Engineer: The target is a glycosyltransferase 2-like domain-containing protein from Chryseobacterium, possibly just one domain of it, and the binder is a nanobody. Both chains are numbered sequentially from their first residue.

Target sequence: MIKVSILIANYNNGEYFVDCYNSLINQTYYNWEAIIIDDGSTDDSVETIKKIISNDARFKLYENQINEGRGATKRKCVEYAVGEICAYLDPDEALYPEVLEKPVHRYTENVFGACRNGGF

Starting nanobody sequence: EVQLVESGGGLVQTGDSLRLSCAASGSLAGADFVAWFRQAPGKQRELVARVNRDGSTDYADFAKVRFTISRDTAKQTVYLQMSSLRPEDTAVYYCAVLLDHQLYWGQGTQVTVSS

Modelled complex:
């Protein structure tokens, strides 16, 4: 069963994260993980994200000590992924419930791609 | 705060097995995971395998069949058993731990697989 890695780079967007979180836990496809890297946020993002994900092992939160930039942070997310398929998700976005289920075997129509040696 | 030291790398032949060890200088209690990463020349570093806090494991697709991660909590040590090694497994292998949302890295151990 293919594992999907959802890659979330956060900078000062923690206040919007709850809808992103809820959209992931409500997916009909269950074999996924979320890699969240906070890029040195200066607001309450880290504390907010920690409260929301709490003890959910599907989420992993990493913190950059300083802001490294969006591109570098997204690249780090890929580095930490174990999934065969990766997809970026902004912390202020949400997925419809069947997004991960429908295209997972074909990599079709979405921003999904191979985590390694490919589109990421 | 935590120091990690890898050992067990070296030059081996295609088809060989190799066991990597990672010793921690501090407690790994409370760590979200302990893991092995690797970086081949000219490539981005990639996660090989991790052992989560609850004891569950996650493997990259290339590692699922041939590699096994394990942890000895009493010794503060993490292992990566690699079998059926191939030239594409040639890389520097890094031990890492996610503790208090910070990723701590070892210095790496070179694994070279010749044909």

Every structure here is a computed model, and every change in binding is a prediction, not a measurement.

Engineer: The first variant carries two replacements in the binder, D58E in CDR2 and L98G in CDR3. How does it fare?

Analyst: It is predicted to weaken binding greatly, so the starting design remains the incumbent. There, binder Asp58 touches target Val82 and binder Leu98 lies against target Tyr62. The variant's modelled pose is too uncertain to read new contacts from. Glycine has no side chain to offer Tyr62, which may contribute, but the pair doesn't separate the two effects.

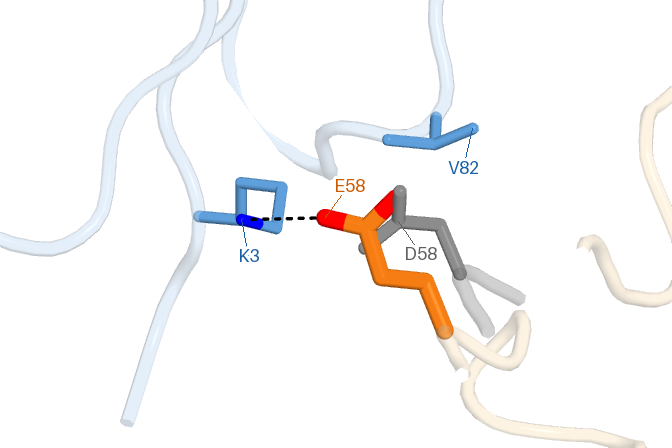
Close-up of D58E near target Lys3 and Val82, with the old side chain gray, the new one orange and the target's residues blue. Only one of the repeated predictions is pictured each time, with dashes for its possible hydrogen bonds; a bond that most other predictions lack is treated as absent in the text.

Engineer: What about D58Y together with L103S, in CDR2 and CDR3?

Analyst: Far inferior by the score; the incumbent stays. Leu103 of the binder covers two target aromatics, Tyr62 and Tyr80, while Asp58 again meets Val82. No reliable pose shows what replaces those contacts. Serine is smaller and more polar than leucine, so weaker cover over the tyrosines is one possible reason, though D58Y could matter as much.

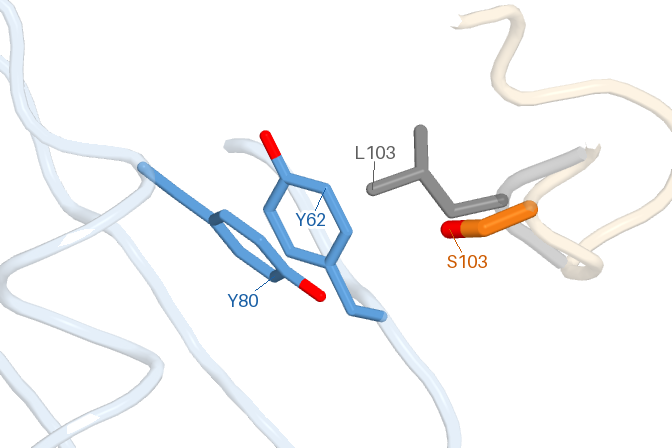
Close-up of L103S, laid onto the earlier design's pose, with target Tyr62 and Tyr80.

Engineer: Then take position 103 alone, with L103N.

Analyst: This single replacement is also predicted to weaken binding by a large margin, and it isn't carried forward. Here the loss belongs to one residue. Leucine's contacts with target Tyr62 and Tyr80 are hydrophobic, and asparagine is polar, so it probably suits that surface poorly. The model's placement of the variant is too doubtful to confirm this.

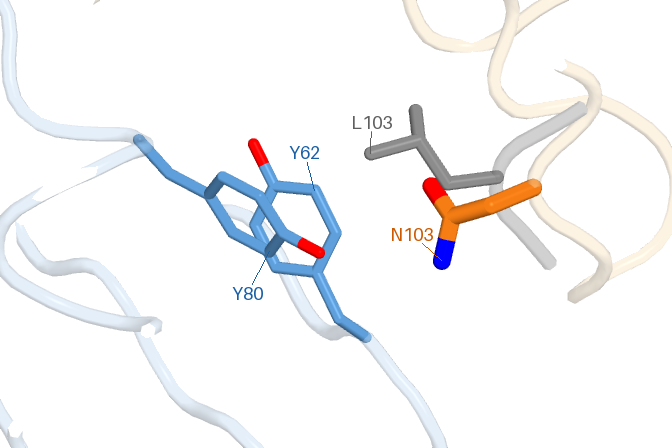
Close-up of L103N, laid onto the earlier design's pose, with target Tyr62 and Tyr80.

Engineer: Moving to CDR2, what do R50H and Y59W do together?

Analyst: By the score the variant is far inferior, and the incumbent is unchanged. Binder Arg50 forms a salt bridge with target Glu33 and touches Val82, despite sitting close to the like-charged Lys60. Tyr59 only grazes Val82. Histidine is smaller and mostly uncharged, so a weakened pairing with Glu33 is a likely cause, but Y59W is not ruled out and the new pose can't be trusted.

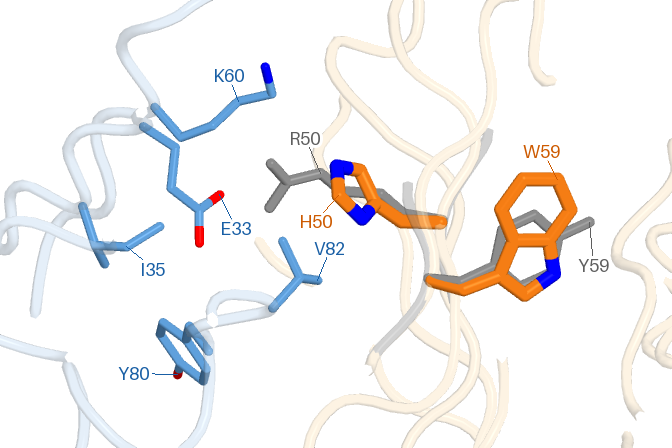
Close-up of R50H and Y59W, laid onto the earlier design's pose, with target Glu33, Ile35, Lys60, Tyr80 and Val82.

Engineer: And the same two positions with R50P and Y59M?

Analyst: Again binding is predicted to weaken greatly, and neither replacement is kept. Proline carries no charge, so it can't keep Arg50's salt bridge with target Glu33. That fits the histidine result, although position 59 changes in both variants and the share of each residue stays open.

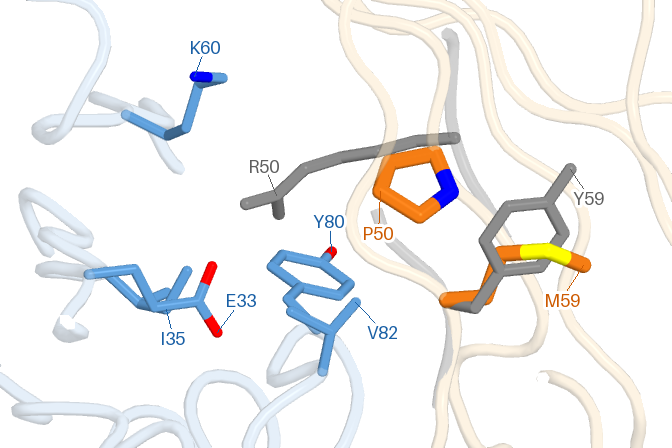
Close-up of R50P and Y59M, laid onto the earlier design's pose, with target Glu33, Ile35, Lys60, Tyr80 and Val82.

Engineer: Suppose position 103 stays hydrophobic: L103I, paired with D58S.

Analyst: That variant is far inferior as well, and the incumbent holds. Isoleucine is about as hydrophobic as the leucine that covers target Tyr62 and Tyr80, so polarity can't be the objection at 103. Serine at 58 removes aspartate's negative charge beside Val82. The contacts don't say which change does the damage.

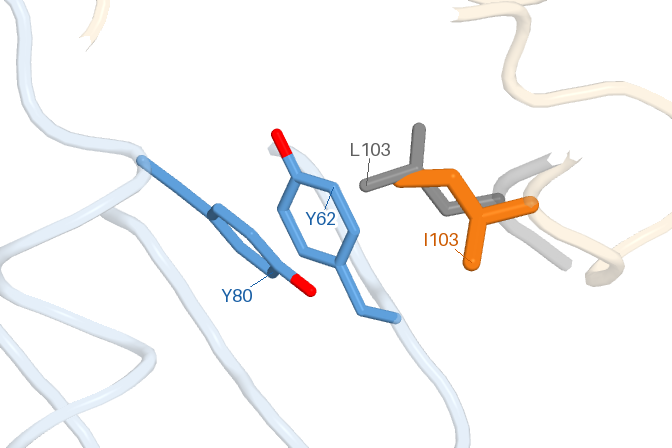
Close-up of L103I, laid onto the earlier design's pose, with target Tyr62 and Tyr80.

Engineer: Next come F33P in CDR1 and Y59F in CDR2.

Analyst: This variant is predicted to strengthen binding, and both replacements enter the incumbent. Phe33 of the binder touches target Lys60 and Tyr62; Pro33 keeps only Lys60. Phe59 has no lasting contact. Elsewhere, binder Asp32 gains a salt bridge with Lys60, and Arg53 a hydrogen bond to the backbone of target Asn55. Against that, Gln44 loses its bond to the backbone of Arg75, and Leu47 loses its backbone pairing with Glu79 and its contact with Tyr80. The opposite charges of Asp32 and Lys60 may help offset those losses.

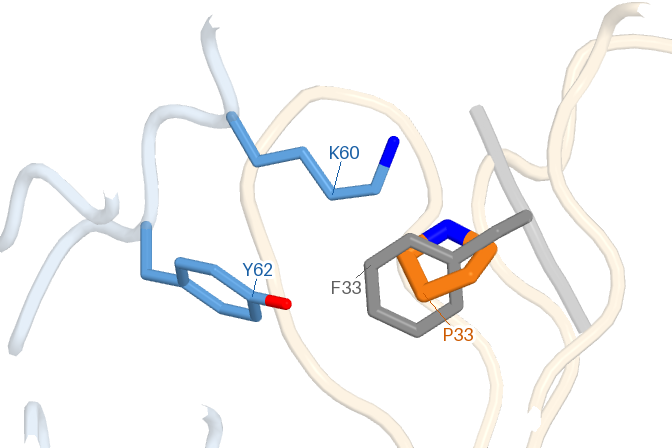
Close-up of F33P with target Lys60 and Tyr62.

Engineer: Does F59Y, which restores the original tyrosine, change anything?

Analyst: It is superior by the score, so Tyr59 returns and the incumbent now differs from the start only by F33P. That isolates the proline: alone, it is predicted to improve on the starting design. The gain from Tyr59 is harder to explain. Neither Phe59 nor Tyr59 holds a steady target contact, and binder Gln102 even loses its hydrogen bond to the backbone of target Glu63.

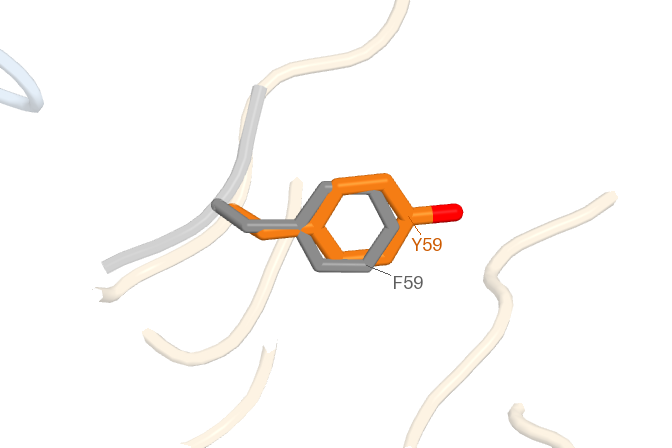
Close-up of F59Y, with no target residue close enough to be drawn.

Engineer: Now P33R in CDR1 with H101R in CDR3.

Analyst: Binding is predicted to weaken greatly, and both are dropped. Pro33 touches target Lys60. His101 touches Lys50, Leu61 and Glu63, and hydrogen-bonds to the backbone of Leu61, while its own backbone pairs with that of Glu63. Each arginine brings positive charge near a target lysine, so repulsion is a plausible reason, but no dependable pose tests it.

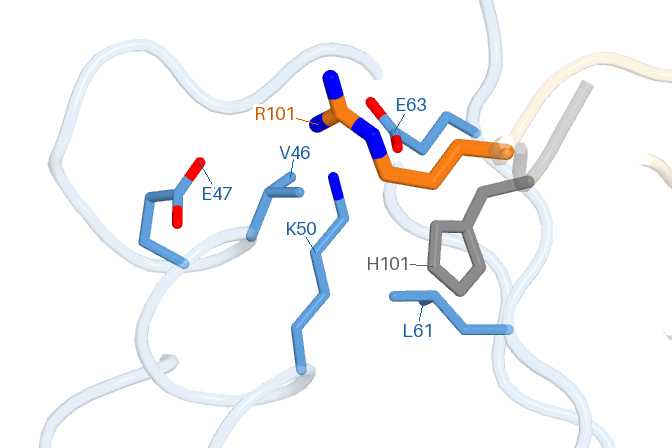
Close-up of H101R, laid onto the earlier design's pose, with target Val46, Glu47, Lys50, Leu61 and Glu63.

Engineer: What if both CDR3 residues become smaller, with L98A and H101T?

Analyst: The variant is superior by the score and becomes the incumbent, which now carries F33P, L98A and H101T. Ala98 still touches target Tyr62. Thr101 gives up Lys50 and the bond to Leu61's backbone, but keeps the backbone pairing with Glu63 and adds a hydrogen bond to that residue. Pro33 now reaches Tyr62 too, and the Gln44 and Leu47 bonds to Arg75 and Glu79 return. Threonine's small polar side chain seems to suit Glu63, though the two replacements share the credit.

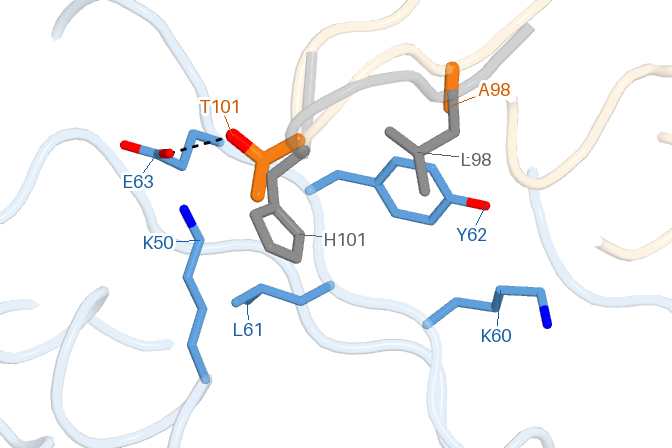
Close-up of H101T and L98A with target Lys50, Lys60, Leu61, Tyr62 and Glu63.

Engineer: Against that incumbent, how do P33Y and L103S do together?

Analyst: Far inferior, so Pro33 and Leu103 stay. Pro33 touches target Lys60 and Tyr62, and Leu103 covers Tyr62 and Tyr80. With no trustworthy pose for the variant, the loss can't be assigned to either residue.

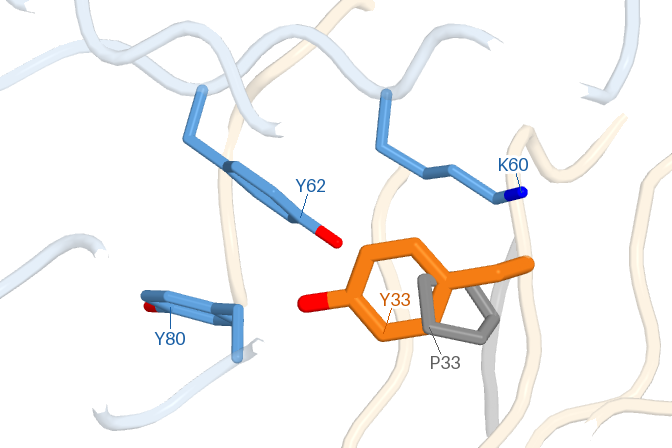
Close-up of P33Y with target Lys60, Tyr62 and Tyr80.

Engineer: And L103S with A98T instead?

Analyst: The score barely separates this variant from the incumbent, which is retained. Thr98 touches target Tyr62 as Ala98 does. Ser103 makes only marginal contact with Tyr62 and Tyr80, and binder Trp105 loses its contact with Tyr80. Those losses would suggest a penalty, yet none appears. Perhaps Thr98 compensates, but nothing isolates that.

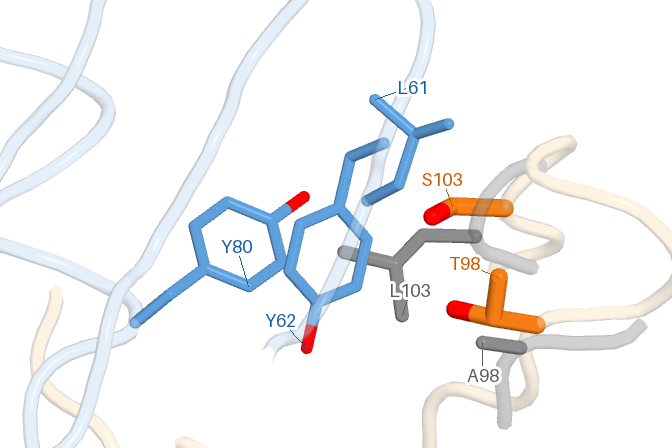
Close-up of L103S and A98T with target Leu61, Tyr62 and Tyr80.

Engineer: What does P33Y do by itself?

Analyst: It is predicted to weaken binding, plainly but not drastically, and Pro33 stays. Tyr33 keeps the contacts with target Lys60 and Tyr62 and even adds a hydrogen bond to Tyr62. Trp105 again loses Tyr80, but the previous variant shares that loss without a penalty, so the contacts leave this result unexplained.

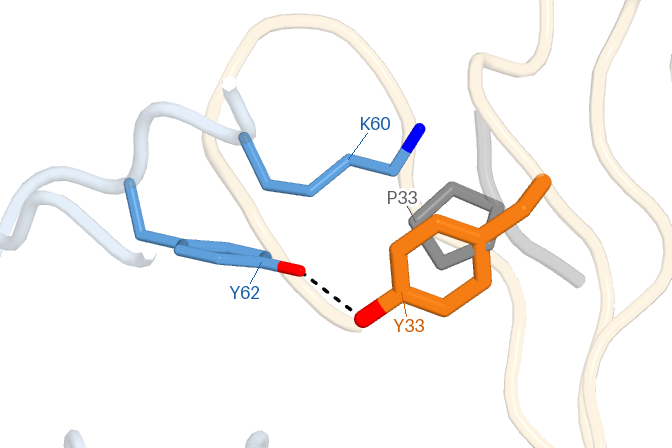
Close-up of P33Y with target Lys60 and Tyr62.

Engineer: Add V34T to P33Y, also in CDR1?

Analyst: Now the variant is far inferior, and neither replacement is adopted. The contacts match those of P33Y alone, and neither Val34 nor Thr34 steadily touches the target. V34T therefore appears to add to the loss without an interface change to explain it. Threonine is more polar than valine, which may matter within the binder itself.

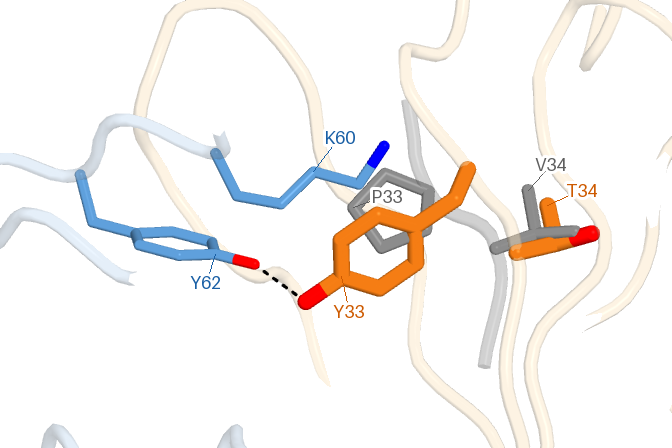
Close-up of P33Y and V34T with target Lys60 and Tyr62.

Engineer: How about N52R in CDR2, with A98L restoring the original leucine in CDR3?

Analyst: A large predicted weakening; the incumbent is unchanged. Asn52 hydrogen-bonds to target Lys60, and Ala98 touches Tyr62. Arginine would put positive charge near that lysine, a likely handicap, but Leu98 changes too and the pose is unreliable.

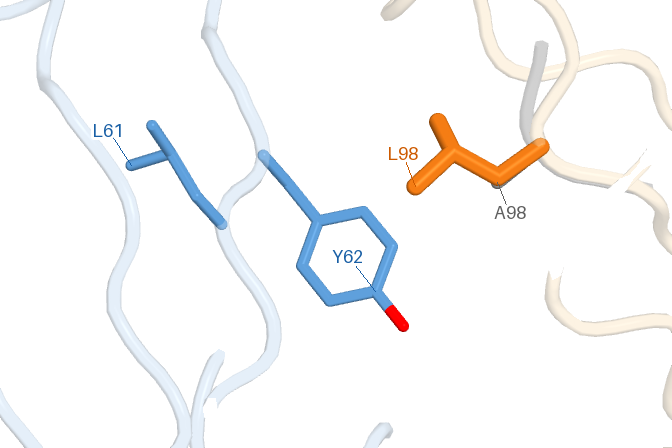
Close-up of A98L, laid onto the earlier design's pose, with target Leu61 and Tyr62.

Engineer: And D32Y with T101I?

Analyst: Far inferior by the score, so Asp32 and Thr101 remain. Asp32 forms a salt bridge with target Lys60, and Thr101 hydrogen-bonds to Glu63. Tyrosine lacks the negative charge and isoleucine's side chain can't hydrogen-bond, so both partnerships probably suffer, in proportions the pair leaves open.

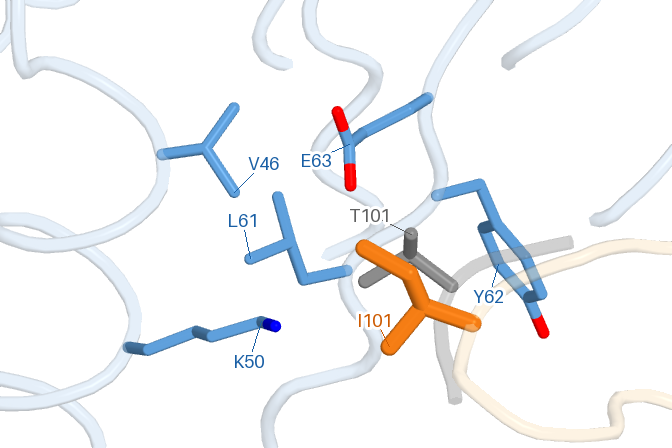
Close-up of T101I, laid onto the earlier design's pose, with target Val46, Lys50, Leu61, Tyr62 and Glu63.

Engineer: Which design stands as the overall best?

Analyst: The one with F33P, L98A and H101T, predicted to bind far better than the start.

Final nanobody sequence: EVQLVESGGGLVQTGDSLRLSCAASGSLAGADPVAWFRQAPGKQRELVARVNRDGSTDYADFAKVRFTISRDTAKQTVYLQMSSLRPEDTAVYYCAVALDTQLYWGQGTQVTVSS

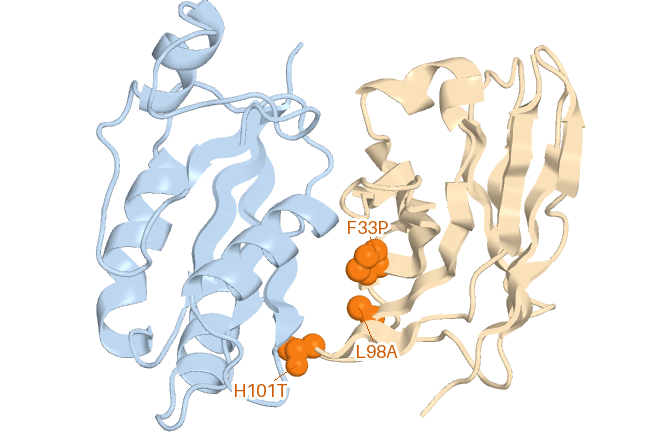
The whole final complex, target pale blue and binder pale orange, with the side chains that differ from the start as orange spheres.

Engineer: So what does this target want from a binder?

Analyst: The predictions favor proline at 33, beside target Lys60 and Tyr62; phenylalanine and tyrosine each score lower there. At 103 they favor leucine over Tyr62 and Tyr80. Asparagine alone is costly, while serine's effect depends on its companions. At 98, small alanine works beside Tyr62 and threonine is tolerated; glycine and leucine appear only in losing pairs. Threonine at 101 suits Glu63 better than arginine or isoleucine seem to, though always in paired tests.

Charge matters too. Keep a positive residue at 50 for Glu33, a negative one at 32 for Lys60, and asparagine at 52. Avoid adding positive charge near Lys50 or Lys60. Asp58 and Tyr59 are also best left alone, for reasons the contacts don't reveal. The framework contacts, such as Arg45 with Glu79, are never varied, so their importance remains an assumption.